Fitting an antibody to the helices of Cytokine-like protein 1

An arginine stands in the middle of a largely helical site on Cytokine-like protein 1 from Percomorphaceae. It has a charged tip on a long hydrocarbon stem, and the surrounding surface is similarly mixed, with valine, isoleucine and phenylalanine set among charged side chains.

The target sequence: MSILKQLLLLLSVVPMALSYPFFPPTCYSKALSMAQELTQMAADLKIGYETGHCMAHMPELYLDIHNACVMYKMRDYISLVEDLRRRRCGYTREVRKLEVTLRQLFIVMGEKCHGDLVFTVYDCAALERPNNRY

The starting binder, an antibody Fv: VH: QVQLQQSGPRLVRPSQTLSLTCAISGDSEDLELQSVSWIRQSPSRGLEWLGRTSVIKELGNKYAVSVESRITVNPDTSRNQFTLQLNSVTPEDTALYYCARGDPRLLNLSLLVYWGQGTLVTVSS VL: QSALTQPASVSGSPGQSITISCTGTSSDIGRYNEVHWYQQHPDKAPKVLLYEVSKRLSGVSSRFSGSKSGNTASLTISGLQAEDQADYHCQSRASKSRLVFGGGTKLTVL

In silico complex, binder last:
């Protein structure tokens, strides 16, 4: 296999693996990974058999870790999940994992990765977008 | 109710390593969110924050500049315990040592809500 | 990382109001609203009175209030009572995720 083919194969594997060579392997890249995981977990639970009814009117969890307003969005979402627990509506082990992971990301981002994470935008409206197909 | 129980020696000789353990118990805990600080108190320096560790691996450990070359703080999440090791102690390390943690629902690492009972450690020959 | 500056002692008579200052730098009190106050009675661990400058922990009397201006935070105790005789410590978040305490203030109730 030629060196060019090996380079093209490495470039074609752009998803999660590419983030490691271009980002610090510690706090920043893990915060990106946690935000992506949380987005997927929340989406799965909103359509889940036991949880979707309880979460139907909760907003989508769209996390942009470079947008300072994301801190308010996470805090608000945590409050909504606490309401599920208080009402005992769909508060499964998976919803508890979502809550714990979200609280962990909030705390990690509050430390701004010891200065390595910098918010570059403050746009709360950008985080409220519905995920429309059009 | 959350309780922090400290254990460890009361007398340590100069140049040795001071080791303390903080065990957390209680009815309502978010084990995956715990962060523990160590603080010492002496008449000459008052309260002095030494360092913090967390079960949240992404936070890492943080230490005061004054001790950062000699200190290690580690979680033992399997036992809900936290340890302090301070190497190469001198008589100036004689103090009342506390462990303390926040309330995970407050979503910050700086407020120390729950404190251990304190361990008076004397460094002397 | 320098300690926060508090007066070494303060005194007052029952019923009076007293204020304890806590002065730091632009790298701690001047930068963060994570400024907290602790009360410590003899032979006891510190206990939270105020957090985030002015918020009271549940069960703390409304006689305790807090404020901040620039690099200086203040704890005010109104309606001073004998039980308020204790040491008072301020604490702030500092840069690089470190914590810093003040030197402490001994309050004597005359």
């Amino acid at each position: 296999m030629s060196i060019l083919k090996q380079l093209l194969l490495l470039l074609s594997v752009v998803p999660m693996a590419l983030s490691y060579p271009f980002f610090p392997p510690t706090c920043y890249s893990k915060a990106l990974s946690m935000a992506q995981e949380l987005t997927q977990m929340a989406a799965d639970l909103k359509i889940g058999y036991e949880t979707g009814h309880c979460m139907a009117h909760m907003p989508e969890l769209y996390l942009d870790i470079h947008n300072a307003c994301v801190m308010y969005k996470m805090r608000d979402y945590i409050s909504l999940v606490e309401d599920l627990r208080r009402r005992r509506c769909g508060y499964t082990r998976e919803v508890r994992k979502l809550e714990v992971t979200l609280r962990q990301l909030f705390i990690v981002m509050g430390e701004k990765c010891h200065g390595d994470l910098v918010f570059t935008v403050y746009d709360c409206a950008a985080l409220e977008r519905p995920n429309n197909r059009y | 109710q959350v309780q922090l129980q400290q254990s460890g020696p009361r007398l340590v000789r100069p140049s040795q390593t001071l080791s303390l353990t903080c065990a957390i118990s209680g009815d309502s805990e978010d084990l995956e969110l715990q962060s523990v600080s160590w603080i010492r108190q002496s008449p000459s320096r008052g309260l002095e924050w030494l360092g913090r560790t967390s079960v949240i691996k992404e936070l890492g450990n943080k230490y005061a500049v004054s001790v950062e070359s000699r200190i290690t703080v580690n979680p033992d999440t399997s036992r809900n315990q936290f340890t302090l090791q301070l190497n190469s102690v001198t008589p100036e390390d004689t103090a009342l040592y506390y462990c303390a943690r926040g309330d995970p629902r407050l979503l910050n690492l700086s407020l120390l809500v729950y404190w251990g009972q304190g361990t008076l450690v004397t460094v002397s020959s | 990382q320098s300690a926060l500056t508090q007066p070494a002692s303060v005194s007052g008579s029952p019923g009076q109001s007293i204020t304890i200052s806590c002065t730091g730098t632009s790298s701690d009190i001047g930068r963060y609203n994570e400024v907290h106050w602790y009360q410590q009675h003899p032979d006891k661990a510190p206990k939270v009175l105020l957090y985030e400058v002015s918020k009271r922990l549940s069960g703390v009397s409304s006689r305790f209030s807090g404020s901040k201006s620039g690099n200086t935070a203040s704890l005010t105790i109104s309606g001073l009572q004998a039980e308020d005789q204790a040491d008072y410590h301020c604490q702030s978040r500092a840069s690089k995720s470190r914590l810093v305490f003040g030197g402490g203030t001994k309050l004597t109730v005359l």

Binder residues are marked HC for the heavy chain or LC for the light chain, and unmarked residues belong to the target, including that arginine, Arg103. Numbering runs sequentially along each chain. Every structure here is predicted, and every outcome comes from scoring a modelled interface rather than from measurement. Each mutant is compared with its parent, the best design so far.

HC L59R ranks far worse than the starting design. In CDR-H2, HC Leu59 rests against Ile107, Val108 and Glu111 and makes a backbone hydrogen bond to His114. With arginine, the complex cannot be modelled reliably. A long, charged side chain probably suits this partly greasy patch poorly, even with a glutamate nearby.

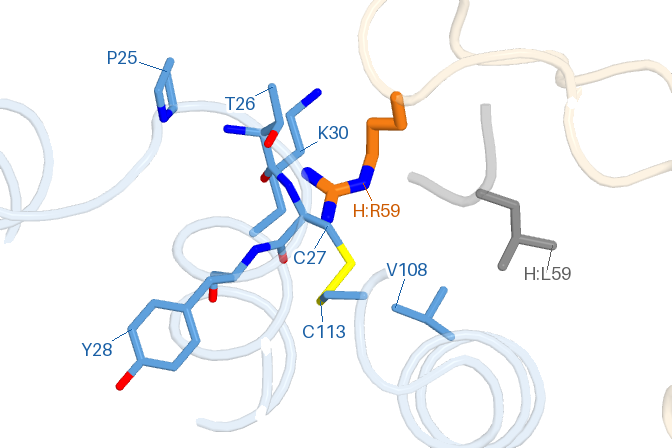
HC L59R laid onto the parent's pose near Cys27, Lys30 and Val108, with the old side chain gray, the new one orange and target residues blue. Dashes in these pictures mark polar contacts in a single prediction; the text goes by what most predictions agree on, which may be fewer bonds.

HC E58L is a predicted gain. The glutamate lies against Lys30, while the leucine keeps that contact, reaches Cys27 and Val108, and adds a backbone hydrogen bond to His114. Despite the lysine's charge, this spot seems to reward nonpolar packing. Elsewhere, HC Arg52 gains a salt bridge with Glu111, and HC Asp30 loses its bridge with Arg96. This mutant becomes the parent.

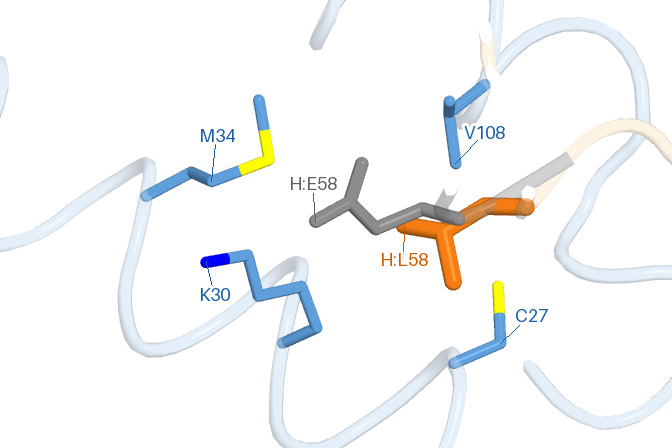
HC E58L beside Cys27, Lys30, Met34 and Val108.

With HC L33Q/L107Y, predicted binding is greatly reduced. In the parent, HC Leu33 leans on Arg103 and Gln104, and HC Leu107 sits among Ile78, Arg103 and Phe106. The mutant has no dependable placement. Added polarity at the first position or added bulk at the second could disturb the packing around Arg103, but the pair cannot tell us which.

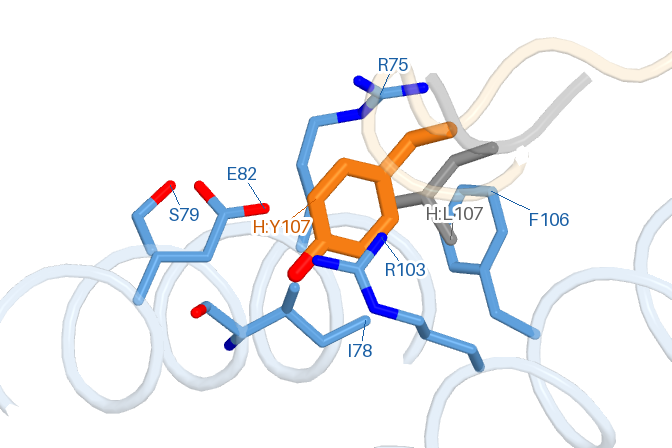
HC L107Y overlaid on the parent's pose, with Arg75, Ile78, Arg103 and Phe106.

LC R93Y is inferior by the score. LC Arg93, in CDR-L3, hydrogen-bonds to the backbone of Gly110, and the tyrosine model is too uncertain to show what replaces that bond. A stiff ring may be unable to position a donor as the flexible arginine does. The arginine stays.

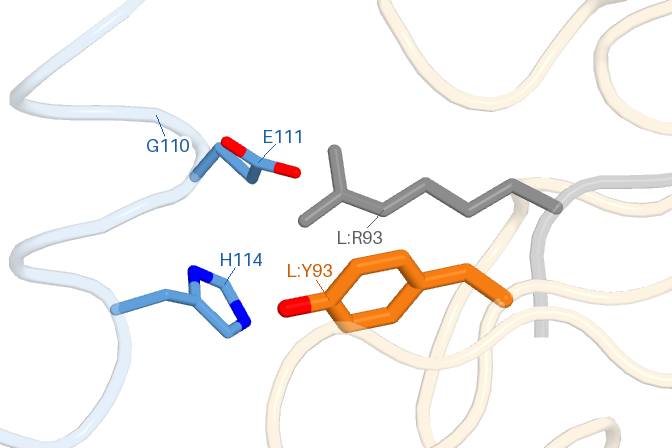
LC R93Y near Gly110, Glu111 and His114.

HC D30F is predicted to bind more tightly. The parent's aspartate only grazes Arg96, whereas the phenylalanine settles against Arg85, Glu99, Val100 and Arg103. The valine and the stems of the charged residues plausibly make a shelf for the ring. HC Glu29 loses a backbone hydrogen bond to Arg96, but a potentially repulsive approach between HC Arg105 and Arg85 also disappears. The swap is carried forward.

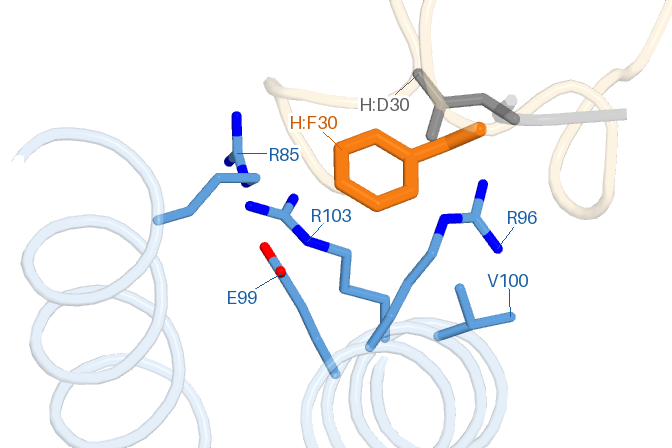
HC D30F among Arg85, Arg96, Glu99, Val100 and Arg103.

HC L106I/L109I leaves predicted binding essentially unchanged. HC Leu106 merely brushes Arg75, and its replacement has no lasting contact. At HC position 109, either isomer touches Ile107 and Glu111. Moving the side-chain branch appears to matter little at these CDR-H3 positions, and the parent is retained.

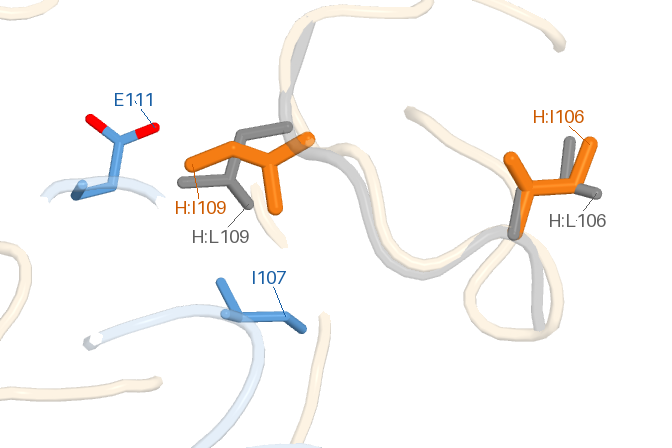
HC L106I/L109I with Ile107 and Glu111.

HC E32Y/L58V brings a large predicted loss. HC Glu32 forms a salt bridge with Arg96, lies against Val100 and makes a backbone hydrogen bond to Gln104, while HC Leu58 covers Lys30 and Val108. No trustworthy arrangement emerges for the mutant. Tyrosine removes a complementary charge and valine shortens the reach, so either or both could be responsible.

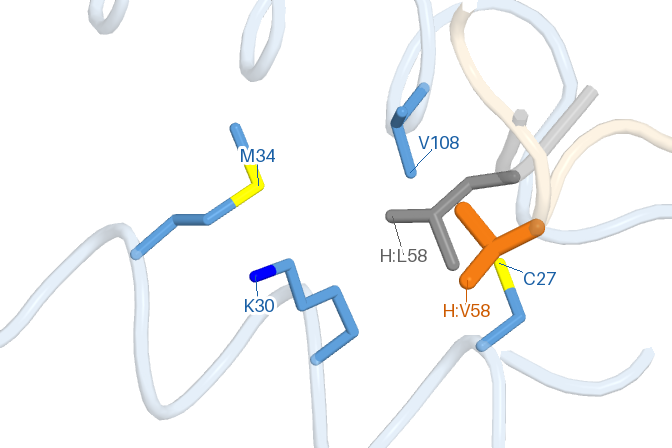
HC L58V next to Cys27, Lys30, Met34 and Val108.

HC F30W/L59Y ranks far below the parent. Both swaps enlarge side chains that are already well engaged, HC Phe30 around Val100 and Arg103, and HC Leu59 around Ile107 and Val108. Crowding is a reasonable guess, but the mutant's position on the target is uncertain and neither swap is tested alone.

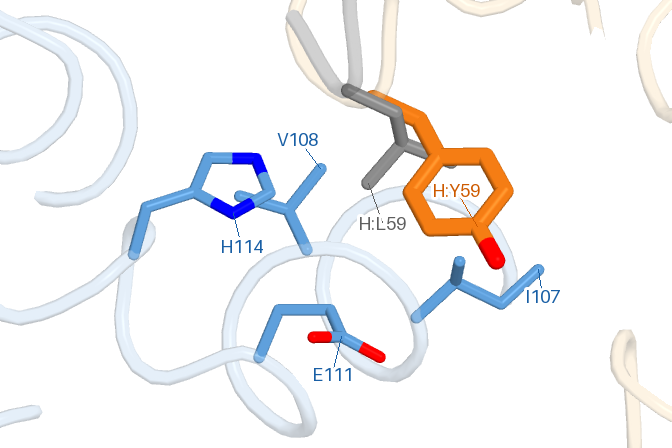
HC L59Y with Ile107, Val108, Glu111 and His114.

HC F30E/L33I is predicted to bind much more weakly. Glutamate replaces the ring on the Val100 shelf and may put a negative charge near Glu99. Isoleucine reshapes the side chain that meets Arg103 and Gln104. Losing the ring would fit the earlier advantage of phenylalanine over aspartate, though with no reliable complex and a second swap present, the cause stays open.

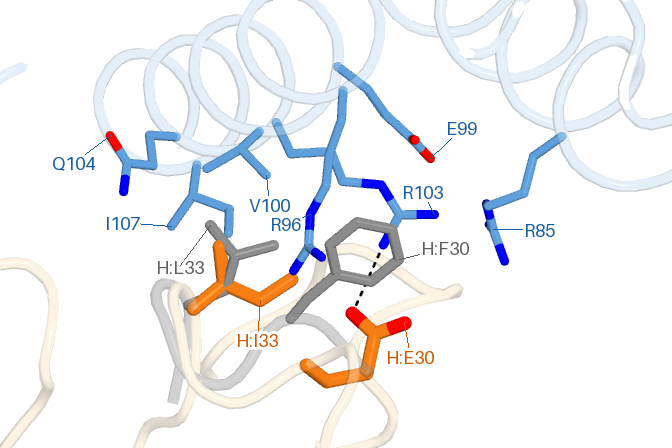
HC F30E/L33I near Arg85, Glu99, Val100, Arg103 and Gln104.

HC Q34V with LC R31K/Y32H ranks about level with the parent. LC Arg31 sits near the similarly charged Lys112, and the lysine replacing it makes no persistent contact. The other positions do not engage the target before or after. Easing that possible repulsion brings no evident benefit in this combination, and the swaps are dropped.

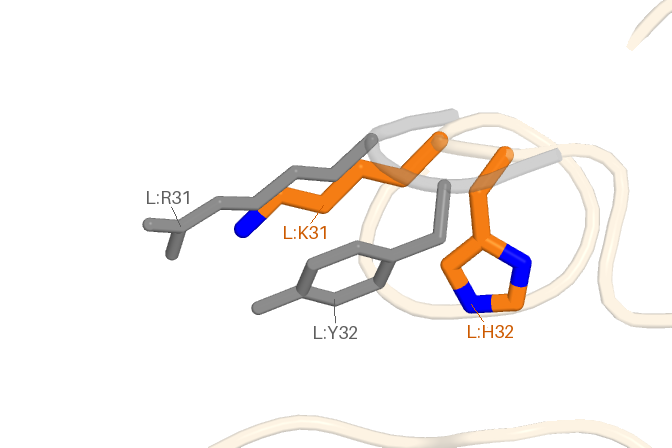
LC R31K/Y32H, with no target residue near enough to draw.

Predicted binding is improved by HC P104D/L109I with LC R31K. Where HC Pro104 only skims Arg103, the aspartate makes a backbone hydrogen bond to it. HC Ile109 touches Glu111 but no longer Ile107, and LC Lys31 avoids the close approach to Lys112. Elsewhere, HC Glu29 regains its bond to Arg96, LC Ser97 replaces HC Lys62 in hydrogen-bonding to His114, and HC Leu107 leaves Ile78. Removing proline's backbone constraint is a tempting explanation, since the other swaps appear in neutral mutants, but nothing isolates it. All three enter the parent.

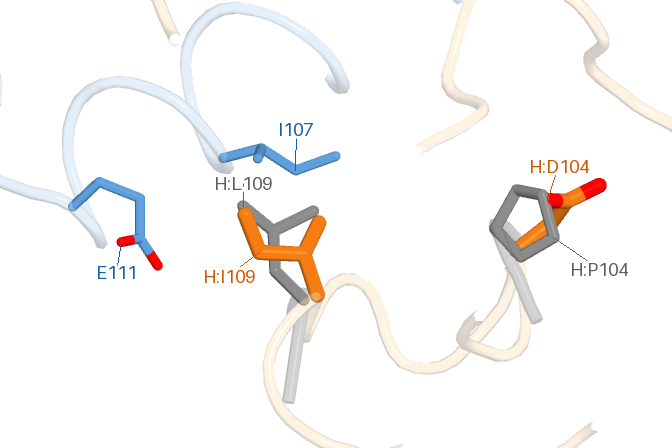
HC P104D/L109I, shown with Ile107 and Glu111.

HC R52G/I109T is far inferior by the score. HC Arg52 has only a glancing contact with His114, HC Ile109 rests on Glu111, and the mutant cannot be placed with confidence. Such modest contacts hardly explain so large a loss. Glycine might loosen the base of CDR-H2, or threonine might supply too little nonpolar surface.

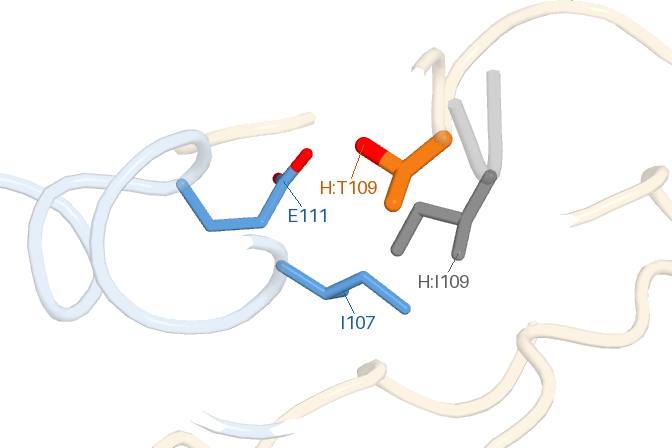
HC I109T superimposed on the parent's pose beside Ile107 and Glu111.

HC V55S/G102N ranks better. Neither position holds a contact with the target before or after, so the effect is presumably indirect, perhaps through loop shape. The backbone hydrogen bond to Arg103 passes from HC Asp104 to HC Arg105, HC Leu107 trades Ile107 for Ile78, and HC Ile109 lets go of Glu111. LC Lys55 also comes near the similarly charged Arg75. These mixed shifts do not clearly account for the gain. Both swaps are kept.

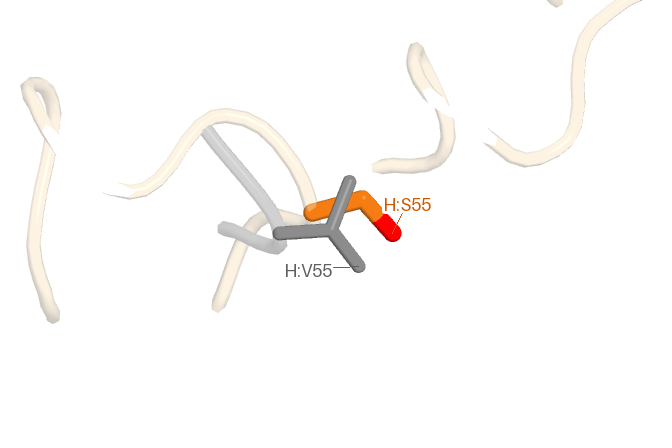
HC V55S, with no target residue within drawing distance.

HC L59N produces a steep predicted loss. The leucine lies against Val108 and Glu111, with its backbone hydrogen bond to His114. Asparagine exchanges these for a hydrogen bond to Glu111, while HC Arg52 gains a salt bridge to that glutamate and HC Leu107 loses contact with Arg75. The new polar contacts apparently cannot replace the leucine's nonpolar fit, which agrees with the result for arginine here.

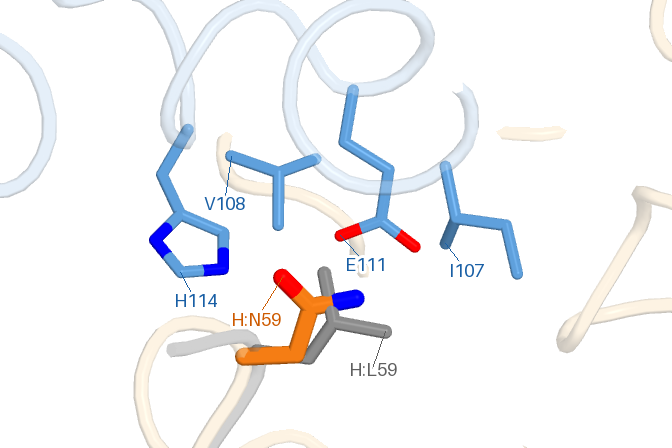
HC L59N alongside Ile107, Val108, Glu111 and His114.

The best design overall carries HC D30F/V55S/E58L/G102N/P104D/L109I and LC R31K. It ranks far better than the start, and its interface is predicted with confidence.

Its sequence: VH: QVQLQQSGPRLVRPSQTLSLTCAISGDSEFLELQSVSWIRQSPSRGLEWLGRTSSIKLLGNKYAVSVESRITVNPDTSRNQFTLQLNSVTPEDTALYYCARNDDRLLNISLLVYWGQGTLVTVSS VL: QSALTQPASVSGSPGQSITISCTGTSSDIGKYNEVHWYQQHPDKAPKVLLYEVSKRLSGVSSRFSGSKSGNTASLTISGLQAEDQADYHCQSRASKSRLVFGGGTKLTVL

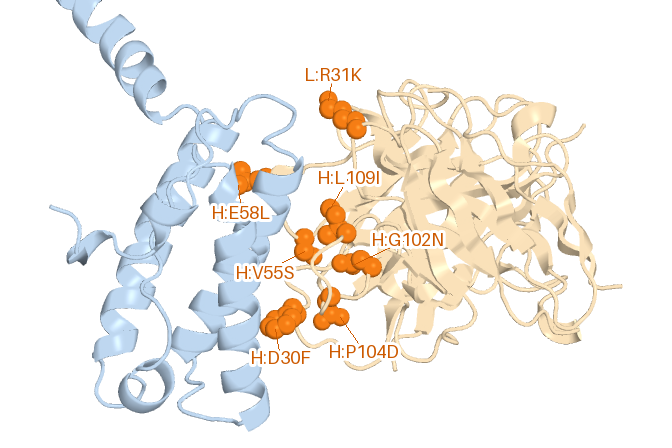
The whole final complex, with the target pale blue, the binder pale orange and side chains that differ from the start as orange spheres.

For this target, the predictions favor nonpolar side chains of suitable size, even beside charged residues. The clearest cases are phenylalanine at HC 30 against Val100 and Arg103, leucine at HC 58 against Lys30 and Val108, and leucine at HC 59 against Val108 and Glu111. HC Leu33 and HC Leu107 complete the packing around Arg103, although the evidence for them comes from combined swaps.

Around that core, the favored designs keep an acid at HC 32 for Arg96, an arginine at LC 93 for Gly110 and Glu111, and a backbone hydrogen bond between CDR-H3 and Arg103. The predictions argue against charged or polar replacements at HC 59, acids at HC 30 or 58, and tyrosine at LC 93. More tentatively, they discourage enlarging side chains that already fit, or trimming HC Arg52 and HC Ile109 together.